Fitting a minibinder to a helical face of TnpV

The surface this binder covers is a helical face of the TnpV protein from Coriobacteriia, where nonpolar side chains lie among charged and polar ones. The binder is a 68-residue minibinder. Nobody has measured binding here: every structure and outcome is a computed prediction.

Target sequence: MAVLKQPYTGVRGMRYQFMLDNLPEKVAELKASGETESYLEQIETAYRNRISELTPGCMKSCGATPELRSSDLPSFIKKANSAEAMATEIAIKEIIEAM

Starting binder: SEAEERARRARELRPIIASYLADLRRLRASGGPDAEENYEELIEYLHLRARANPVYRRVFEEESARAQ

Predicted structure:
Amino acid sequence: MAVLKQPYTGVRGMRYQFMLDNLPEKVAELKASGETESYLEQIETAYRNRISELTPGCMKSCGATPELRSSDLPSFIKKANSAEAMATEIAIKEIIEAM
Amino acid sequence: SEAEERARRARELRPIIASYLADLRRLRASGGPDAEENYEELIEYLHLRARANPVYRRVFEEESARAQ
Repeated sequence: MAVLKQPYTGVRGMRYQFMLDNLPEKVAELKASGETESYLEQIETAYRNRISELTPGCMKSCGATPELRSSDLPSFIKKANSAEAMATEIAIKEIIEAM
Repeated sequence: SEAEERARRARELRPIIASYLADLRRLRASGGPDAEENYEELIEYLHLRARANPVYRRVFEEESARAQ
């Protein structure tokens, strides 16, 4: 919307807005080099890969185990959703909100 | 190659995702308390995984089509 003042959406938009708010010199550098779009694509790829890397550990940490799935599927589902949210939150902090 | 790596990941994911689709069918068939809610929560989990992982999304779509 008018507050965002930038052309990107989704994960790319989240990173770009974070940089506008916190790393304006980096935004200027990317614009000067013509590399903004390539950079945001790399960020999106890293973000998606990081979530995939983190999900197994987050599942284990939350207790979403194969044993629970067999014995109590509803509980497993709730824990699996929590684990995916945890993996996402970590990826946002590490990749999207990286200083 | 990246195509070969994606194919390998898809082969690994296929039985896992098929197993989740079987769980969805069991929830729908069980008729137990909260079965609809549990079904919706599992499908949402699968959509979250598919959003984060394009290979996961493709296999999910393929396996869902086969289940029909």

Each design makes one or two swaps in the parent, the best binder so far, and replaces it only if predicted to be better. Swapped residues always belong to the binder.

We begin with L42->I in helix 2. The starting binder has no reliable placement on the target, so we cannot say what L42 touches. Against the parent, the swap is predicted to give a poorer binder. The variant cannot be placed either, leaving no contacts to explain why.

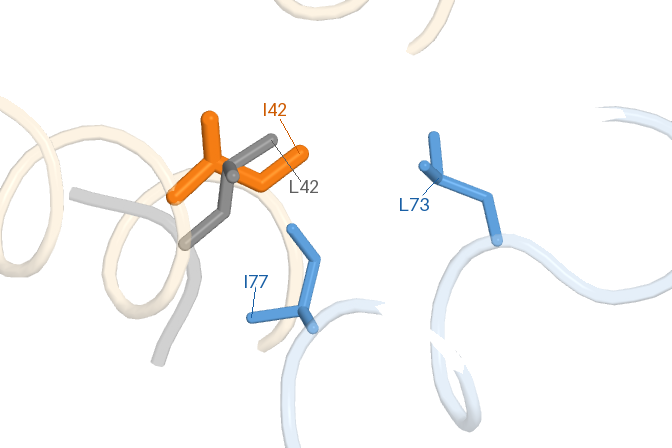
L42->I near target L73 and I77, with the old side chain gray, the new one orange and target residues blue. The close-ups each come from a single predicted structure, whose polar contacts are dashed; the text goes by what most predictions agree on, which may be fewer bonds.

A52->S adds a hydroxyl in helix 2, where contacts are likewise unknown. The computed consequence for complex formation is a loss. The binding mode stays uncertain, though serine's weaker preference for helices may contribute.

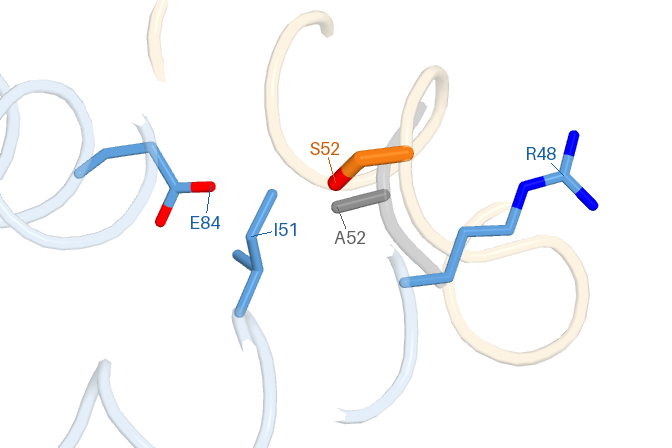
A52->S with target R48, I51 and E84.

E5->R/Y45->F reverses a charge in helix 1 and removes a hydroxyl in helix 2, again without known contacts. The pair enhances predicted affinity and becomes the parent. A defined complex now appears: F45 rests against target M59, A80, N81 and E84, while R5 makes no lasting contact. Phenylalanine plausibly suits this partly nonpolar patch, but the swaps come together, so neither can take the credit alone.

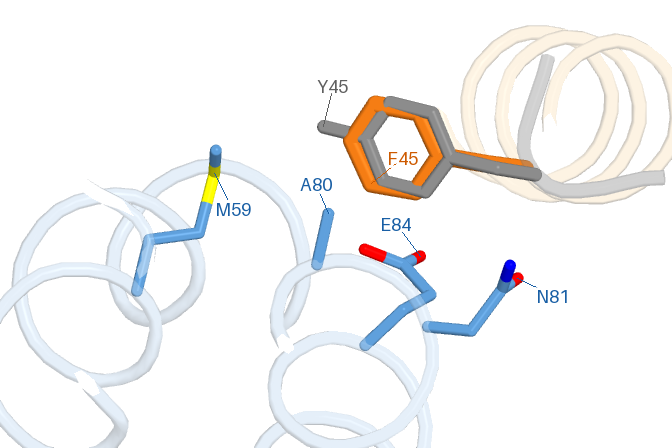
Y45->F with target M59, A80, N81 and E84.

R9->L replaces a helix 1 arginine that has no regular partner on the target. The result is predicted to bind less well than the parent. Leucine finds no partner either, and elsewhere binder R49 loses its packing against target E84 and binder N53 its hydrogen bond to target S52. The effect therefore seems indirect.

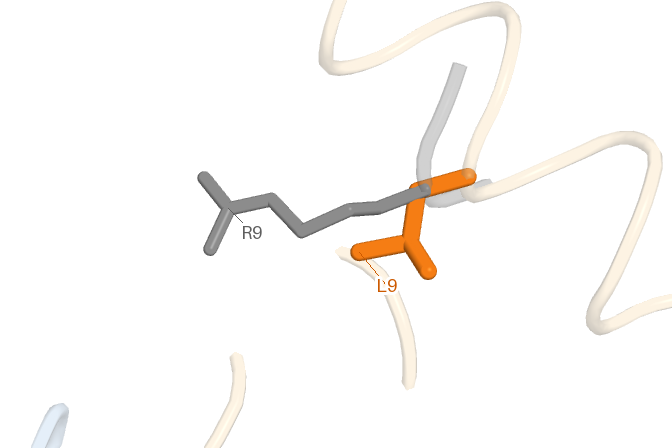
R9->L, with no target residue close enough to draw.

D23->Y changes a helix 1 aspartate that forms a salt bridge with target R69 and lies against target L73. For complex formation, the modelled result is a large loss. The binder no longer docks convincingly, probably because tyrosine removes the charge and adds bulk.

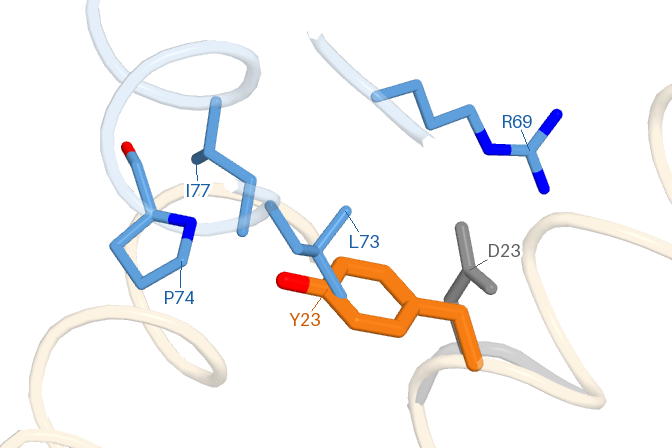
D23->Y laid onto the parent's pose, with target R69, L73, P74 and I77.

R49->N shortens a helix 2 side chain that leans on target T55 and E84. The substitution reduces predicted affinity. Asparagine only grazes those residues, and binder A52 loses contact with target I51. A short polar group may be a poor replacement for arginine's hydrocarbon stem.

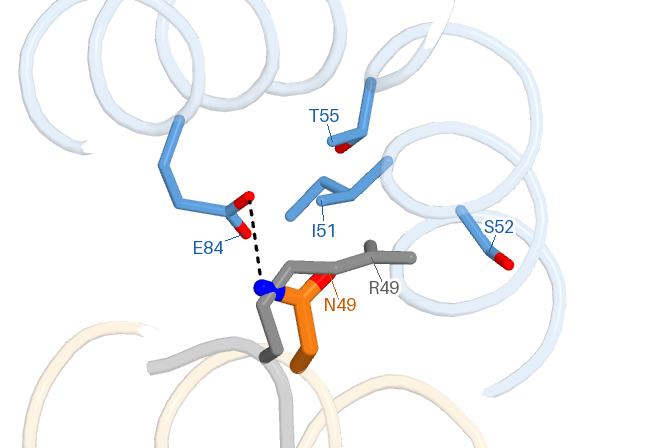
R49->N with target I51, S52, T55 and E84.

E41->T/A52->L alters two helix 2 positions. E41 has a salt bridge to target K78 and a backbone hydrogen bond to target N81, while A52 sits against target I51. Beside the parent, this is predicted to be a far poorer binder. No dependable arrangement remains, and either lost charge or added bulk could be responsible.

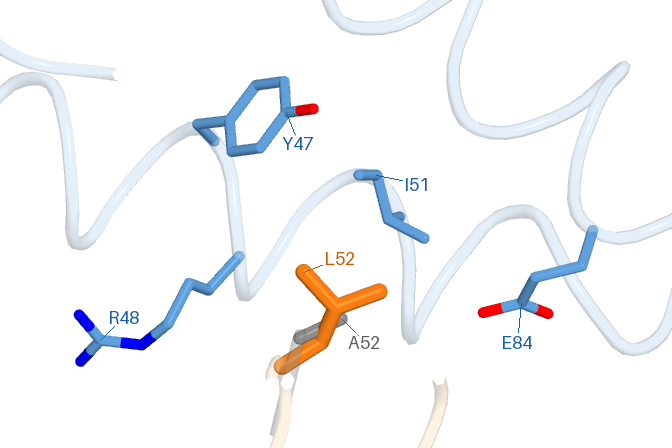
A52->L with target Y47, R48, I51 and E84.

R6->E reverses a helix 1 charge that has no persistent target contact. The computed effect on complex formation is about nil, and the parent stays. Glutamate also stays clear of the target, which probably explains the tolerance.

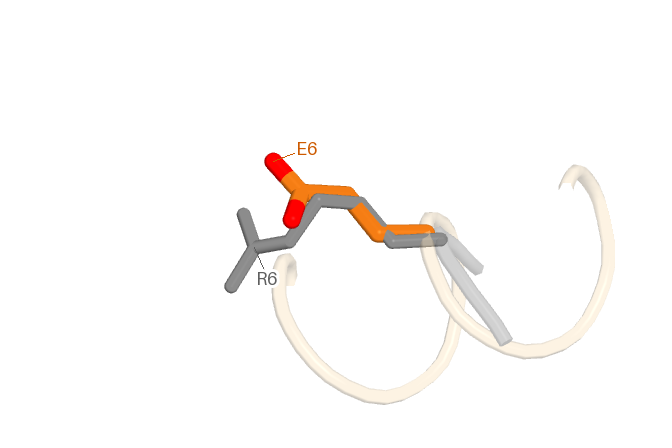
R6->E, with no target residue within drawing range.

E41->T now comes alone, replacing the partner of target K78 and N81. The substitution sharply reduces predicted affinity. The binder again has no clear placement, so this swap is damaging even without A52->L. Threonine is short, neutral and less suited to helices, and any of these may matter.

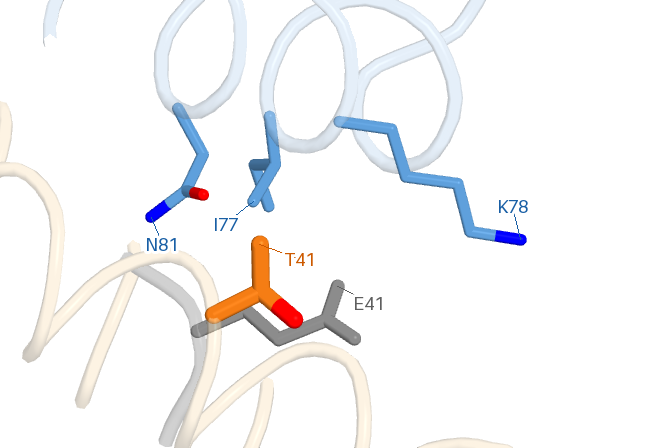
E41->T with target I77, K78 and N81.

R49->L puts a nonpolar residue where arginine meets target T55 and E84. Against the parent, it is predicted to make a better binder, and it is carried forward. Leucine only brushes those residues, while target S52 gains a backbone hydrogen bond with binder A52 and loses its bond with binder N53. Asparagine also made little contact, so leucine's nonpolar character may matter more than simple shortening.

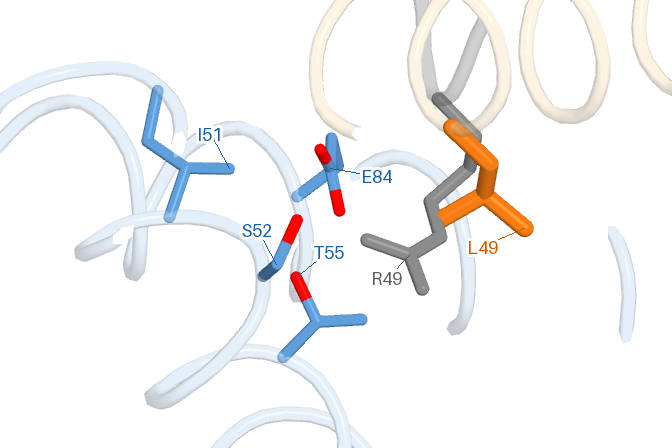
R49->L with target I51, S52, T55 and E84.

F45->L removes the ring that in this parent lies against target M59, A80 and E84. The predicted consequence for binding is a large loss. No well-defined complex survives, suggesting that this patch needs the breadth of a ring as well as nonpolar character.

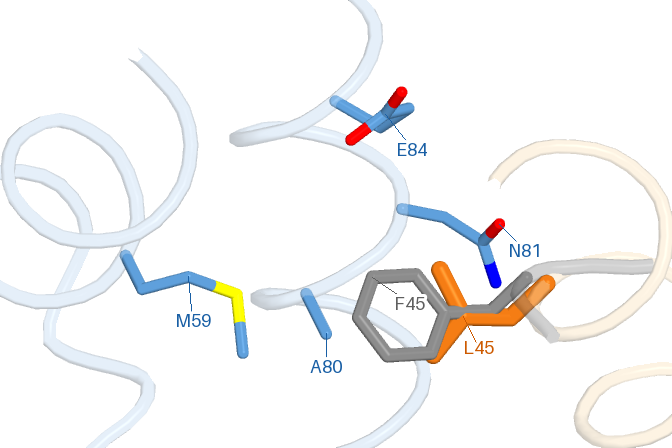
F45->L with target M59, A80, N81 and E84.

Y20->L replaces a helix 1 tyrosine nestled against target R69 and F76. The substitution greatly reduces modelled affinity. The binder's position becomes uncertain. A flat aromatic ring can lie against both arginine and phenylalanine, which branched leucine probably imitates poorly.

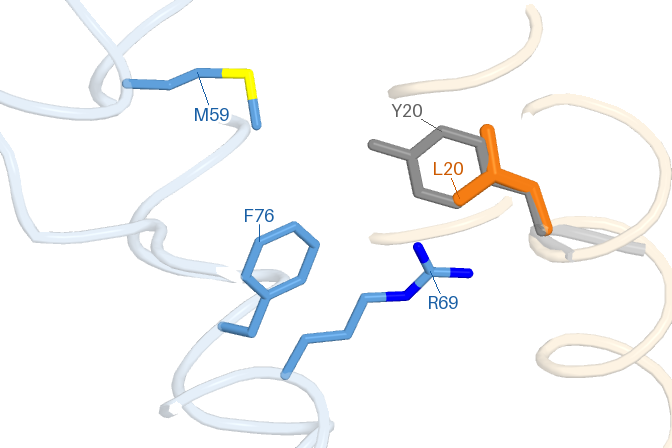
Y20->L laid onto the parent's pose, with target M59, R69 and F76.

Y20->M trades the same ring, beside target R69 and F76, for a flexible chain. Compared with the parent, it is expected to leave a much poorer binder. Again there is no reliable docking. Two differently shaped nonpolar replacements now point to a need for tyrosine's ring, or possibly its hydroxyl.

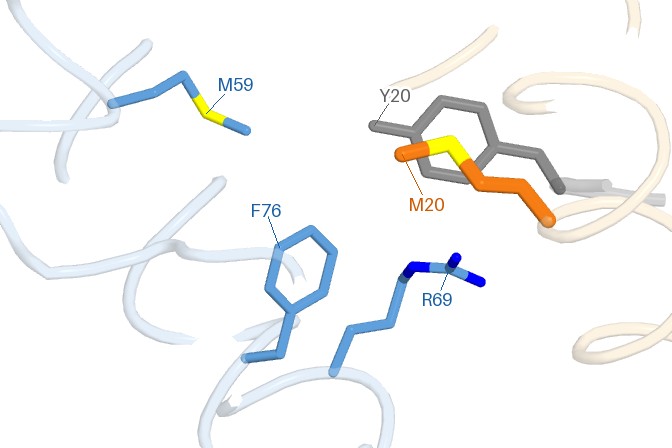
Y20->M with target M59, R69 and F76.

L49->V trims the leucine that skims target T55 and E84. For complex formation the computed result is a gain, and this design becomes the parent. Valine keeps only a light touch on E84, so direct contacts do not explain the improvement. Taken together, arginine, asparagine, leucine and valine suggest that this position prefers something compact and nonpolar.

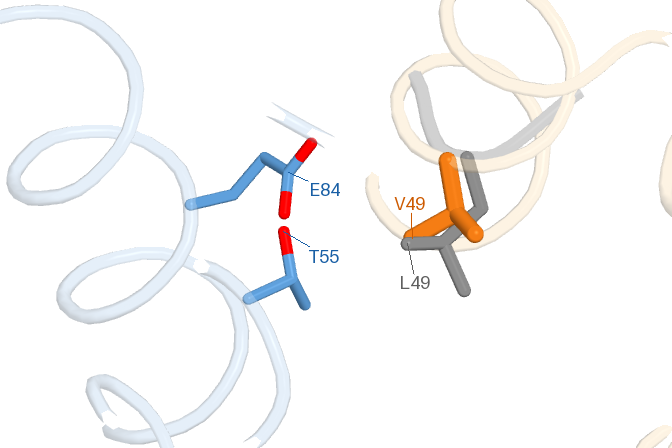
L49->V with target T55 and E84.

N53->S shortens a loop residue that now scarcely reaches target S52. The substitution is roughly neutral for predicted affinity and is not kept. Serine makes the same faint contact, so there is probably little here to lose.

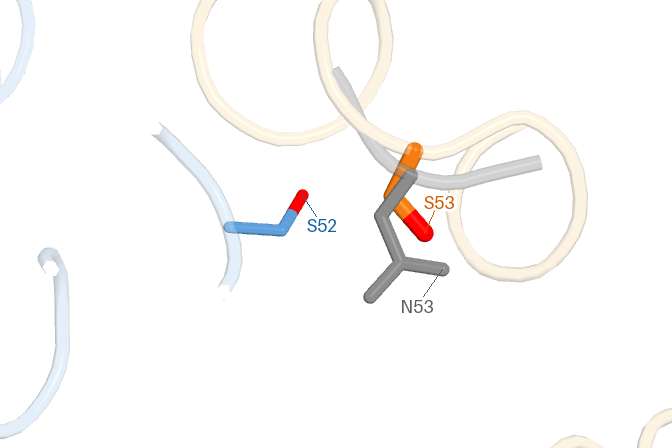
N53->S with target S52.

S19->E replaces a helix 1 serine that hydrogen-bonds to target R69, both through a backbone contact and between side chains. Against the parent, it is predicted to give a far poorer binder. Yet glutamate keeps the backbone bond, lies along R69 and forms a salt bridge with it. These contacts do not explain the loss, and they warn us that an attractive new salt bridge is no guarantee of a better design.

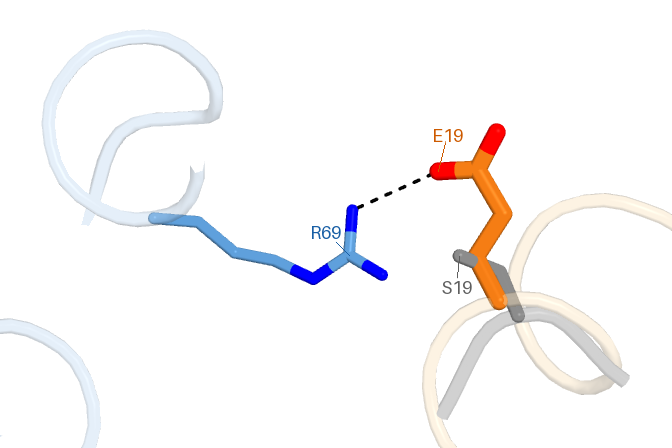
S19->E with target R69.

N38->K changes a helix 2 asparagine that rests on target P74. The modelled consequence for complex formation is a large loss. The binder has no settled position, perhaps because a long, positive side chain fits poorly beside the proline and near target K78.

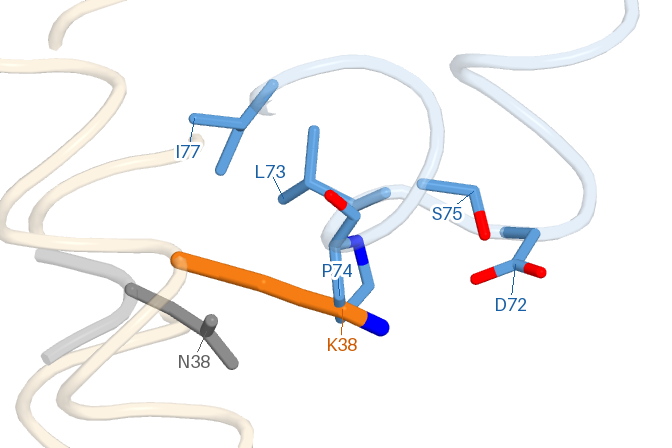
N38->K laid onto the parent's pose, with target D72, L73, P74, S75 and I77.

D23->E/A52->R lengthens two side chains. D23 pairs with target R69 and touches L73, while A52 meets target I51 and has a backbone hydrogen bond to S52. Together the substitutions strongly reduce predicted affinity. No trustworthy binding mode remains. A displaced salt bridge or crowding by arginine could be the cause, but this design cannot separate them.

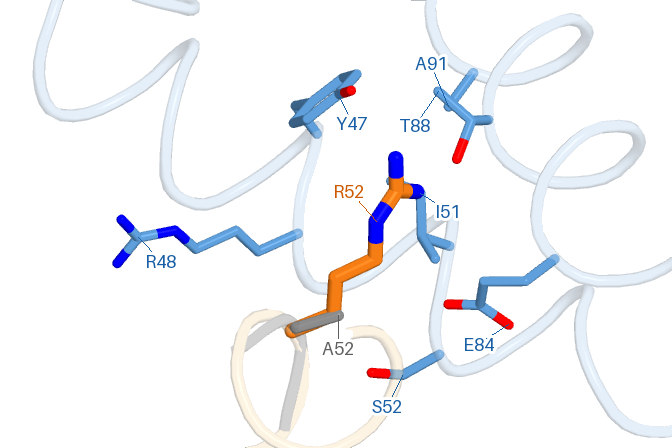
A52->R laid onto the parent's pose, with target residues including R48, I51, S52 and E84.

S19->D/E41->W changes the serine bonded to target R69 and the glutamate that, in this parent, retains only its backbone hydrogen bond to target N81. The pair is predicted to leave a far poorer binder than the parent. The complex loses its defined geometry. Both positions have been sensitive to other swaps, so either could be responsible.

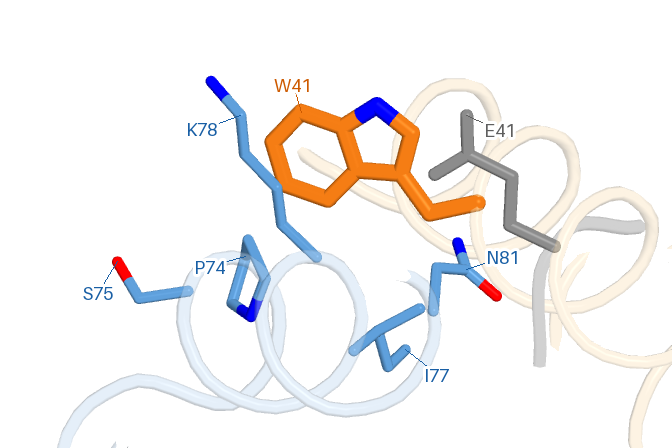
E41->W with target P74, S75, I77, K78 and N81.

The best design overall carries E5->R/Y45->F/R49->V, with valine reached by way of leucine. It is predicted to bind far better than the start, through a confidently modelled interface.

Final binder: SEAERRARRARELRPIIASYLADLRRLRASGGPDAEENYEELIEFLHLVARANPVYRRVFEEESARAQ

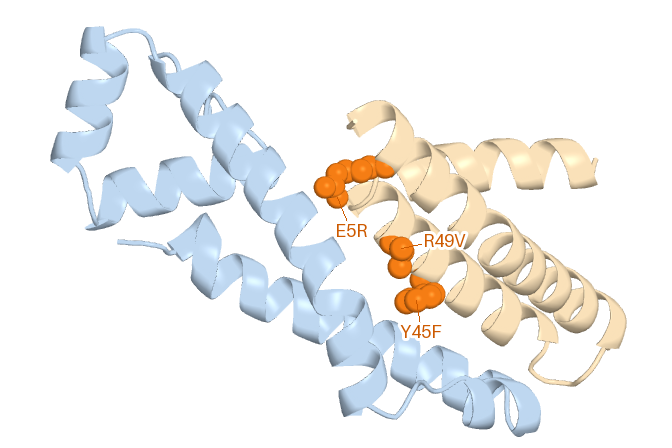
The whole final complex, with the target pale blue, the binder pale orange and side chains that differ from the start as orange spheres.

The predictions favor a binder that engages this target with two helices. On helix 1, they favor a small hydrogen-bonding serine at 19, an aromatic tyrosine at 20 and an acidic aspartate at 23, all gathered around target R69. Binder Y20 also meets target F76, while binder D23 and the untested L27 cover target L73.

On helix 2, they favor asparagine at 38 against target P74, glutamate at 41 beside target N81, and a phenylalanine ring at 45 across target M59, A80, N81 and E84. Position 49 does best with compact, nonpolar valine. Binder L42, L48 and A52 complete the interface against target I77, E84 and I51 respectively, though their preferences are less well established.

The predictions argue against replacing the rings at 20 and 45 with aliphatic chains, removing the acids at 23 and 41, or putting long charged residues at 19 and 38. Even away from the interface, as position 9 shows, a swap can carry a predicted cost.